# Tuning a minibinder against a UPF0033 domain protein

The target is a UPF0033 domain-containing protein from Gammaproteobacteria, or possibly one domain of it: MECDIELDATGLLCPEPVMLLHEKMPDMESGAVLKVRATDPSTTRDIPQFCRFLGHTLLEQHEEDKAFIYFIQKA

The starting design is a 90-residue minibinder: MRRRRRRADNREDAAYEIIDLARLYLEMLRRARRQGNPRLRRIIRRVLRRLRPELEEMEEEQDEEVEEVVEEIEEVLEEDEEEEEEEEEW

Predicted starting complex, target first:
């Protein structure tokens, strides 16, 4: 899937990956797609909740090379 | 009796999910305060303010954990808002 911005959250533990999302996404344009790479299993719960509560769209979530990959479209 | 509680169980599952989210954001606020990151603090406070009414709606079920988290959110938001207002005033 294509993305506009990539965010490397590998090696970070809860709550740091979500903190990065909050630091980066306000600067994104509406409709832009962020690719997030994370290794903390907590992100499989935390990132979908982040998207749902803030109104962003989780376009895709999958595992790749022992990492979790998320594609988030900015509301 | 327990079979008829399915809908209550779904609401309880949703309540626990929101409790976990609130605890996550409370930890994030604590870290953003230590970092001296006022922009992140404001973002996190906004999320906590949105979470509070959803949790308060669940307090009617008299879940002790929900009540504790709501009180913690209210307490932390009041303290953080006072600190930010002092920083903006000079």
């Amino acid at each position: 899937m294509e993305c506009d911005i990539e965010l490397d959250a590998t090696g970070l533990l809860c709550p740091e990956p979500v903190m990065l999302l909050h630091e980066k996404m306000p600067d994104m344009e509406s409709g832009a797609v962020l690719k997030v790479r994370a290794t903390d299993p907590s992100t499989t719960r935390d990132i979908p909740q982040f998207c749902r509560f803030l109104g962003h769209t989780l376009l895709e979530q999958h595992e790749e090379d022992k990492a979790f990959i998320y594609f988030i479209q900015k509301a | 009796m327990r079979r008829r509680r399915r809908r209550a169980d779904n609401r309880e599952d949703a309540a626990y999910e929101i409790i976990d989210l609130a605890r996550l954001y409370l930890e994030m606020l604590r870290r953003a305060r230590r970092q001296g990151n006022p922009r992140l603090r404001r973002i996190i406070r906004r999320v906590l303010r949105r979470l509070r009414p959803e949790l308060e709606e669940m307090e009617e079920e008299q879940d002790e954990e929900v009540e504790e988290v709501v009180e913690e959110i209210e307490e932390v938001l009041e303290e953080d808002e006072e600190e930010e207002e002092e920083e903006e005033e000079w």

The site is mostly helical. The binder's first helix lies across the target's Pro15, Val18, Met19 and His22 and reaches Asp46, Gln49 and Phe53. Its second helix also meets the target at Met19, His22 and Phe53. Around these contacts, the target's Glu16, Asp27 and Arg52 supply salt bridges.

Every structure and binding outcome described here is a computational prediction, not a measurement.

## 1. Candidate R39K

The predicted effect of R39K is that binding gets neither stronger nor weaker. Arg39, on the binder's second helix, forms a salt bridge with target Asp27, and lysine keeps both the charge and the bridge. The starting design remains the running best.

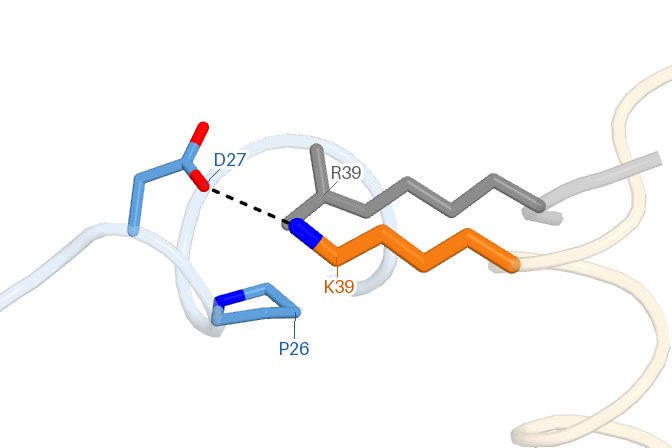
R39K, with the old side chain in gray, the new one in orange, and target Pro26 and Asp27 in blue. Here and below, any dashes link polar atoms that lie close in one sampled model; the description keeps to bonds found in a majority of the models.

## 2. Candidate E54D

E54D is evaluated for its effect on binding, and the computed call is neutral. The binder's Glu54 only grazes target Phe53, so little is lost when the shorter aspartate makes no lasting contact. The mutation is not kept.

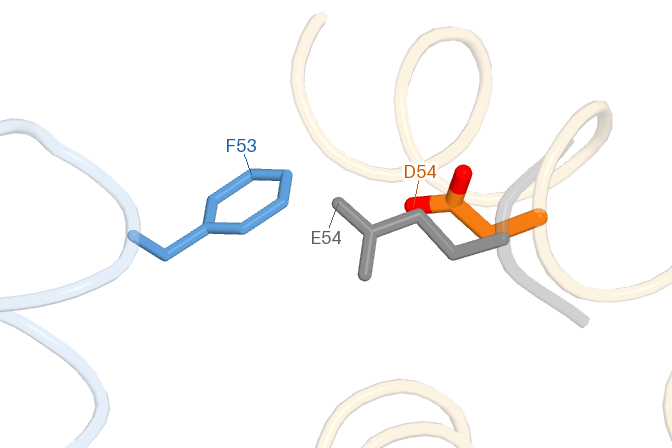
E54D beside target Phe53.

## 3. Candidate L24I/R50E

The expected effect of L24I/R50E on affinity is detrimental. On the binder's first helix, Leu24 rests against target Pro15 and Asp46, whereas isoleucine meets Cys14 and Pro15. On the second, Arg50 lies against target Phe53 and hydrogen-bonds to its backbone, while glutamate hardly reaches that residue. Losing the hydrogen-bond donor is a plausible cost, but either mutation could be responsible, and both are dropped.

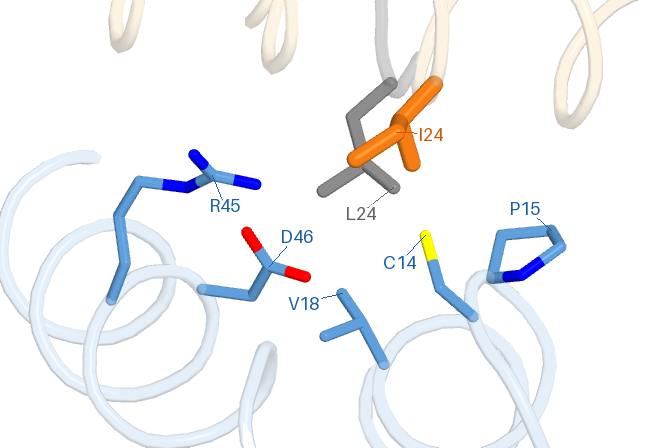
L24I among target Cys14, Pro15, Val18, Arg45 and Asp46.

## 4. Candidate L51V

L51V is predicted to leave binding about as strong as before. Valine, though smaller, preserves the second helix's contact with target Phe53. Elsewhere, binder Asp20 gains a salt bridge to target Arg45 while binder Glu17 loses its bridge to target Arg52, changes that may offset each other. Leucine stays.

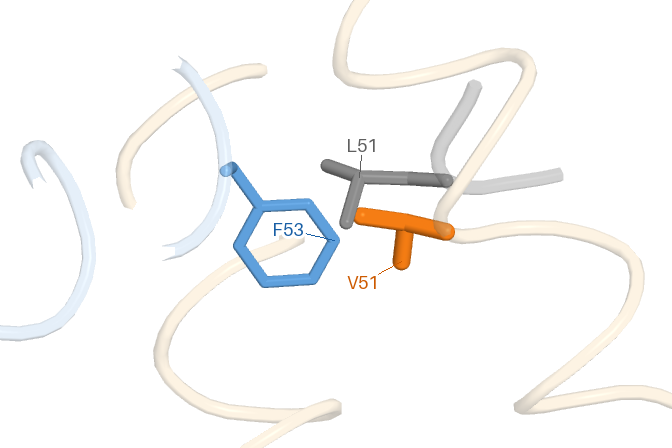
L51V next to target Phe53.

## 5. Candidate Y25W/A32M

For Y25W/A32M, the computed call on binding is strongly unfavorable. On the binder's first helix, Tyr25 presses against target His22 and hydrogen-bonds to it, and Ala32 just brushes target Met19. With both enlarged, the binder cannot be placed reliably on the target. Crowding at either position is a possible cause, and the pair is discarded.

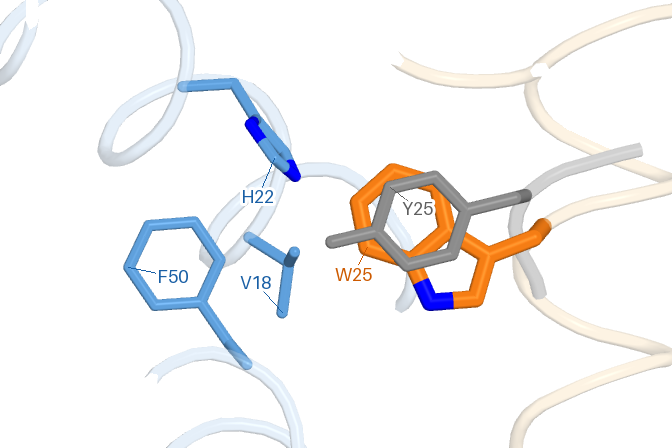
Y25W with target Val18, His22 and Phe50.

## 6. Candidate Y25F

The modelled effect of Y25F on affinity is severely detrimental. Phenylalanine keeps the ring of binder Tyr25 but lacks its hydroxyl, and no trustworthy binding arrangement emerges. So large a response to so small a change suggests that the hydrogen bond to target His22 helps anchor the interface. Tyrosine stays.

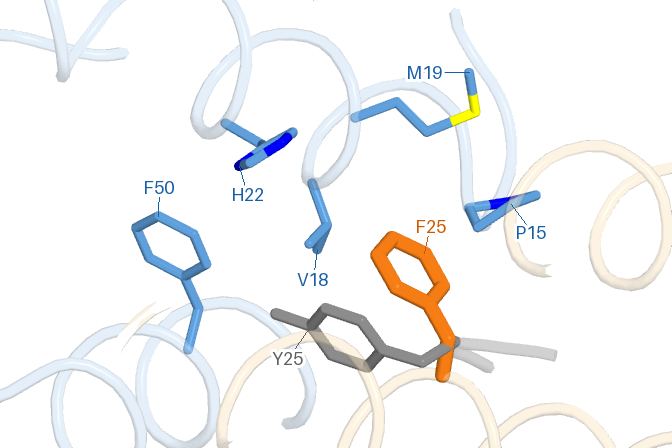
Y25F among target Pro15, Val18, Met19, His22 and Phe50.

## 7. Candidate R39F

With R39F, binding is expected to get neither stronger nor weaker. The binder gives up its salt bridge to target Asp27, and the new ring settles against target Pro26. Nonpolar packing may compensate, or this position may simply contribute little. The running best is unchanged.

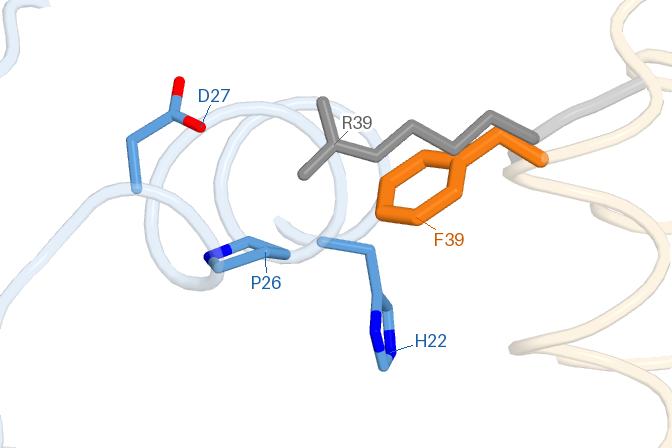
R39F near target His22, Pro26 and Asp27.

## 8. Candidate L51M

Evaluated for binding, L51M receives a neutral prediction. Flexible methionine lies against target Phe53, as leucine does. The binder's Asp20 and Glu54 gain salt bridges to the target's Arg45 and Arg52, respectively, while binder Glu17 loses its bridge to that same Arg52. The mutation is not carried forward.

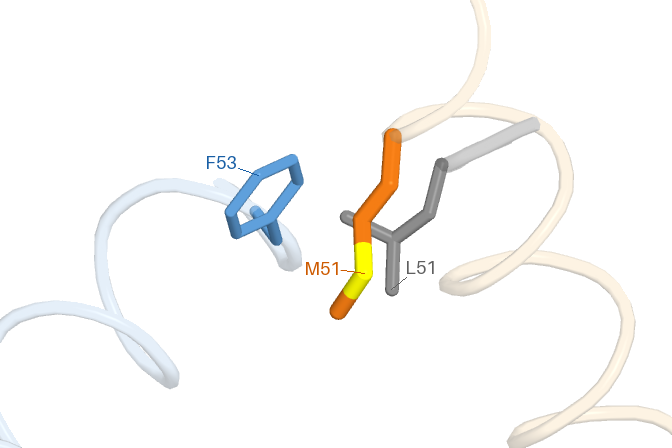
L51M beside target Phe53.

## 9. Candidate D20N

The predicted effect of D20N on affinity is beneficial. Asp20, on the binder's first helix, only skims target Arg45, and asparagine similarly skims target Gln49, so these contacts do not explain the gain. A neutral amide, able to donate and accept hydrogen bonds, may better suit a patch holding both target Arg45 and Asp46. This candidate becomes the running best.

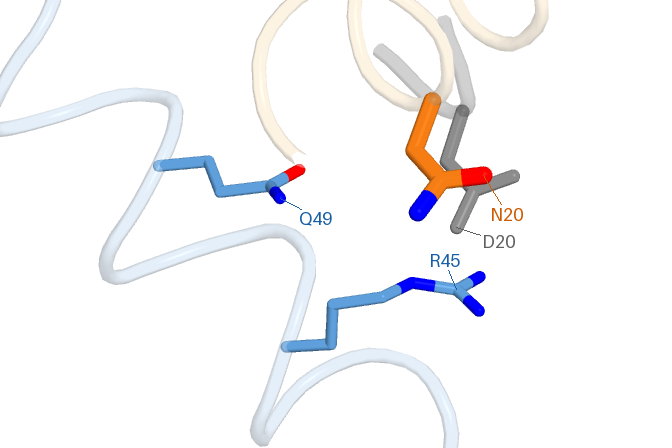
D20N with target Arg45 and Gln49.

## 10. Candidate M28L

M28L is predicted to weaken binding. Met28, on the binder's first helix, nestles among target Pro15, Val18 and Met19. Leucine touches the same residues, and binder Glu54 even gains a salt bridge to target Arg52, so the contacts offer no clear cause. Perhaps an unbranched chain fits this hydrophobic surface more closely. Methionine stays.

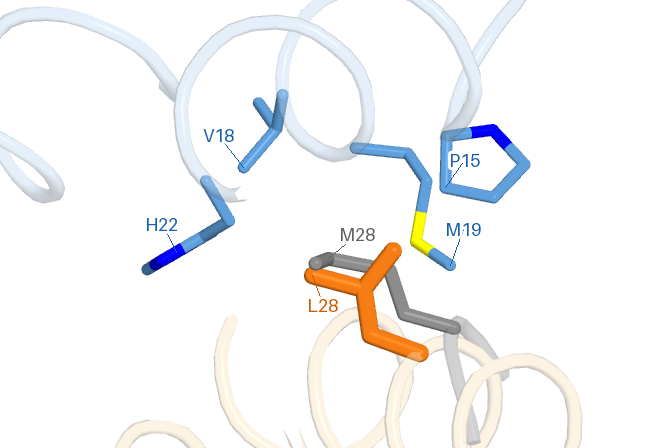
M28L among target Pro15, Val18, Met19 and His22.

## 11. Candidate E27Y/I43Y

When E27Y/I43Y is assessed for binding, the computed call is unfavorable. Binder position 27 contacts target Pro15 with either side chain. On the binder's second helix, Ile43 sits against target His22, but the larger tyrosine meets target Pro26 instead. Lost support for the histidine may matter, though neither mutation is tested alone. Both are dropped.

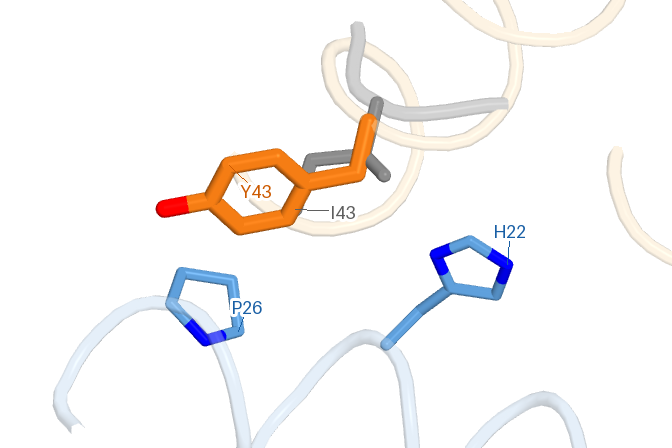
I43Y near target His22 and Pro26.

## 12. Candidate Y25H

The expected effect of Y25H on affinity is beneficial. Histidine keeps tyrosine's packing and hydrogen bond with target His22. Binder Met28 now reaches that residue too, and binder Ile18 gains contact with target Phe53. A smaller ring that still hydrogen-bonds, as phenylalanine's cannot, may let the first helix sit more snugly. Y25H joins D20N in the running best.

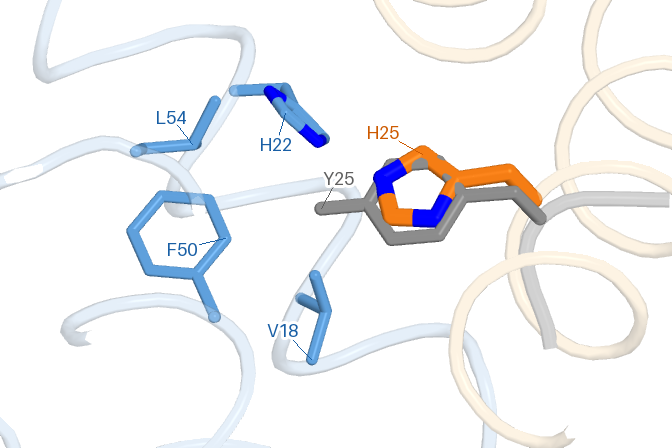
Y25H with target Val18, His22, Phe50 and Leu54.

## 13. Candidate Y16R/Q35R

The predicted effect of Y16R/Q35R is that binding gets stronger. Both mutations lie on the binder's first helix, where position 16 has no stable target contact before or after. Binder Gln35 merely brushes target Met19, whereas arginine forms a salt bridge with target Glu16. That bridge is a tempting explanation, but a paired change cannot establish it. Both mutations enter the running best.

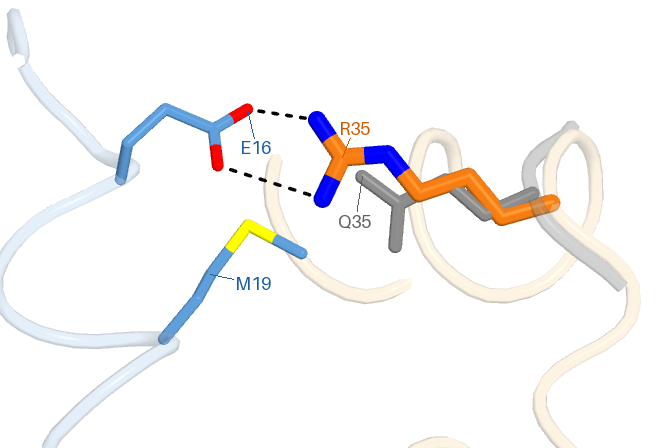
Q35R beside target Glu16 and Met19.

## 14. Candidate R35A

For R35A, the computed verdict on binding is neutral. Alanine loses the salt bridge to target Glu16 and makes no persistent contact, so the bridge appears dispensable. The previous gain may instead come from Y16R or from removing binder Gln35, and the contacts cannot settle which. Arginine stays.

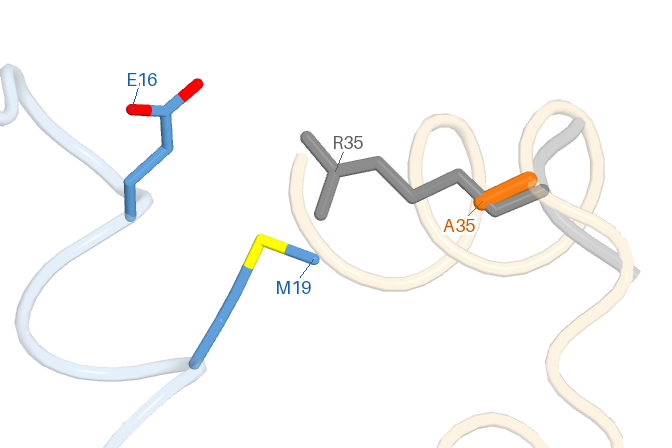
R35A beside target Glu16 and Met19.

## 15. Candidate L51F

The modelled effect of L51F on affinity is detrimental. The new ring still meets target Phe53, but binder Asn20 loses the packing it has against target Gln49 in the running best. Since valine and methionine are tolerated in earlier candidates, a bulky, rigid ring may be nudging the binder out of position. Leucine is retained.

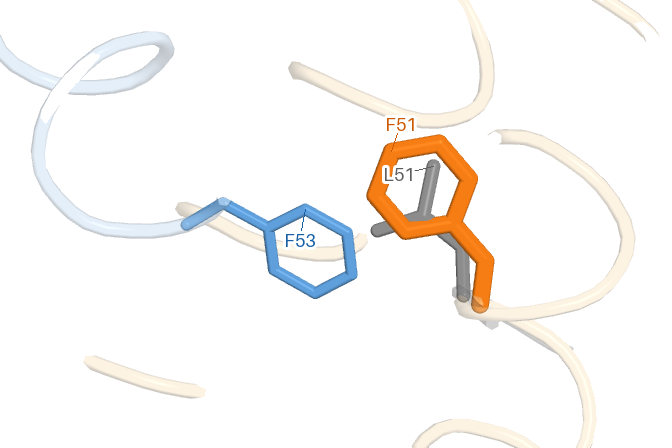
L51F next to target Phe53.

## 16. Candidate E61T

E61T is expected to make binding neither stronger nor weaker. At this position on the binder's second helix, neither glutamate nor threonine engages the target consistently, which probably explains why losing the charge matters little. The running best stands.

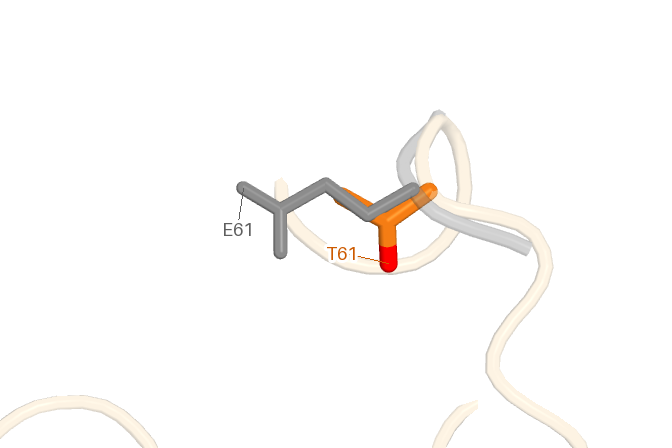
E61T, with no target residue close enough to show.

## 17. Candidate A8P/E27Q

A8P/E27Q is evaluated for binding, and the predicted call is neutral. Binder position 8 has no sustained target contact as alanine or proline. Glutamine at binder position 27 leans on target Pro15 just as glutamate does, suggesting that this contact needs no charge. Neither mutation is kept.

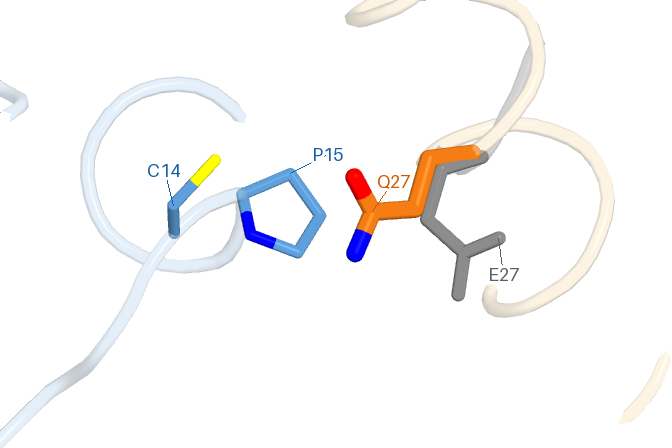
E27Q near target Cys14 and Pro15.

## 18. Candidate E17S/A32G

The expected effect of E17S/A32G on affinity is strongly detrimental. Beforehand, binder Glu17 lies along target Gln49 and forms a salt bridge with target Arg52, while binder Ala32 grazes target Met19. Afterward, the binder's placement is too uncertain to read contacts from. Serine lacks glutamate's reach and charge, and glycine tends to destabilize helices, so either could contribute. Both are discarded.

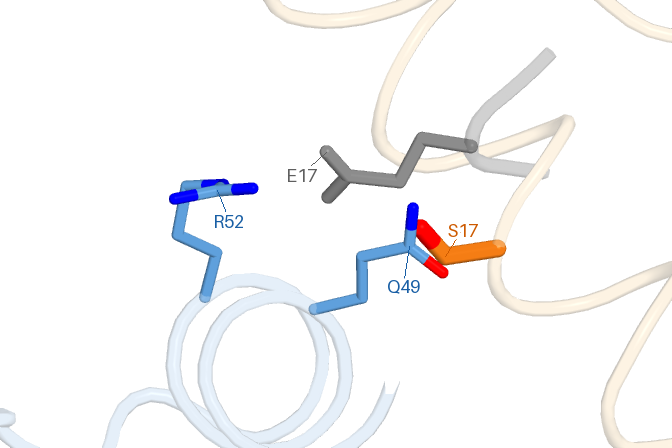
E17S, overlaid on the earlier design's pose, with target Gln49 and Arg52.

## 19. Candidate L26V

The predicted effect of L26V is that binding stays about the same. Although it neighbors His25 on the binder's first helix, position 26 makes no regular target contact as leucine or valine, presumably because it faces away. The mutation is not adopted.

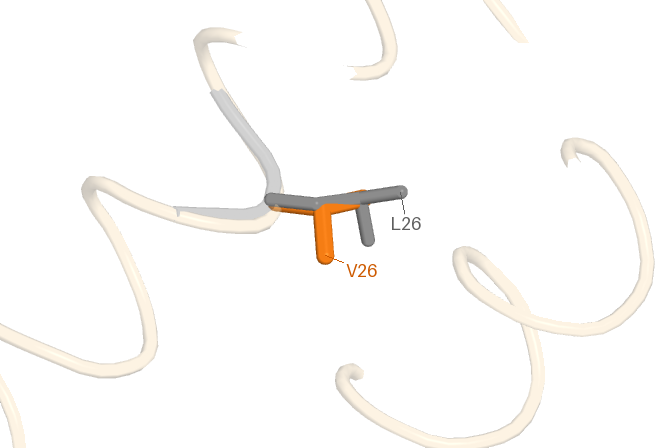
L26V, with no target residue near enough to draw.

## The overall best design

The best design carries Y16R/D20N/Y25H/Q35R: MRRRRRRADNREDAAREIINLARLHLEMLRRARRRGNPRLRRIIRRVLRRLRPELEEMEEEQDEEVEEVVEEIEEVLEEDEEEEEEEEEW

It is predicted to bind far better than the starting design, and its interface is modelled with confidence. In this complex, binder Asn20 hydrogen-bonds to target Arg45, Asp46 and Gln49, a possible reason for its benefit that is not apparent when it is first introduced.

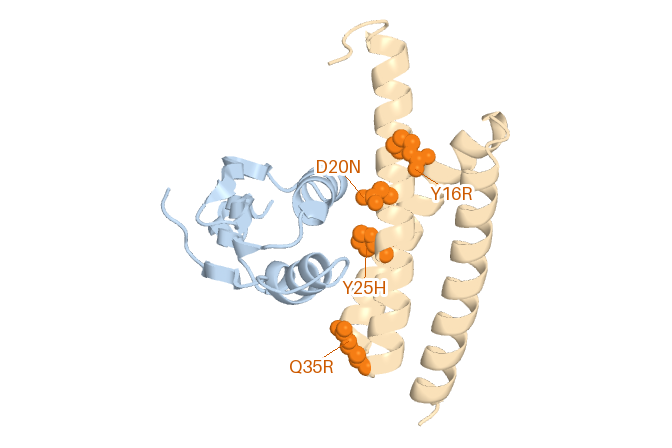
The whole final complex, with the target in pale blue, the binder in pale orange, and side chains that differ from the start as orange spheres.

## What this target wants from a binder

The predictions favor a compact, hydrogen-bonding ring at binder position 25, facing target His22. Histidine does best, tyrosine works, and phenylalanine fares far worse. They also prefer asparagine to aspartate at binder position 20, beside target Arg45, Asp46 and Gln49, and methionine to leucine at binder position 28, over target Pro15, Val18 and Met19.

Target Phe53 is covered by the binder's nonpolar Ile18, Leu21, Val47 and Leu51, with valine or methionine also acceptable at position 51. The binder's Glu17, Leu24, Ala32, Ile43 and Arg50 are worth preserving, though the evidence comes only from paired mutations. Binder Arg16 belongs to a favorable pair but has no clear interface role, and the salt bridges from binder positions 35 and 39 appear optional.

Above all, the predictions favor keeping a hydrogen-bond partner for target His22. They also argue against phenylalanine at binder position 51 and, more tentatively, against larger side chains around target His22 or replacing the binder's small, helix-friendly Ala32.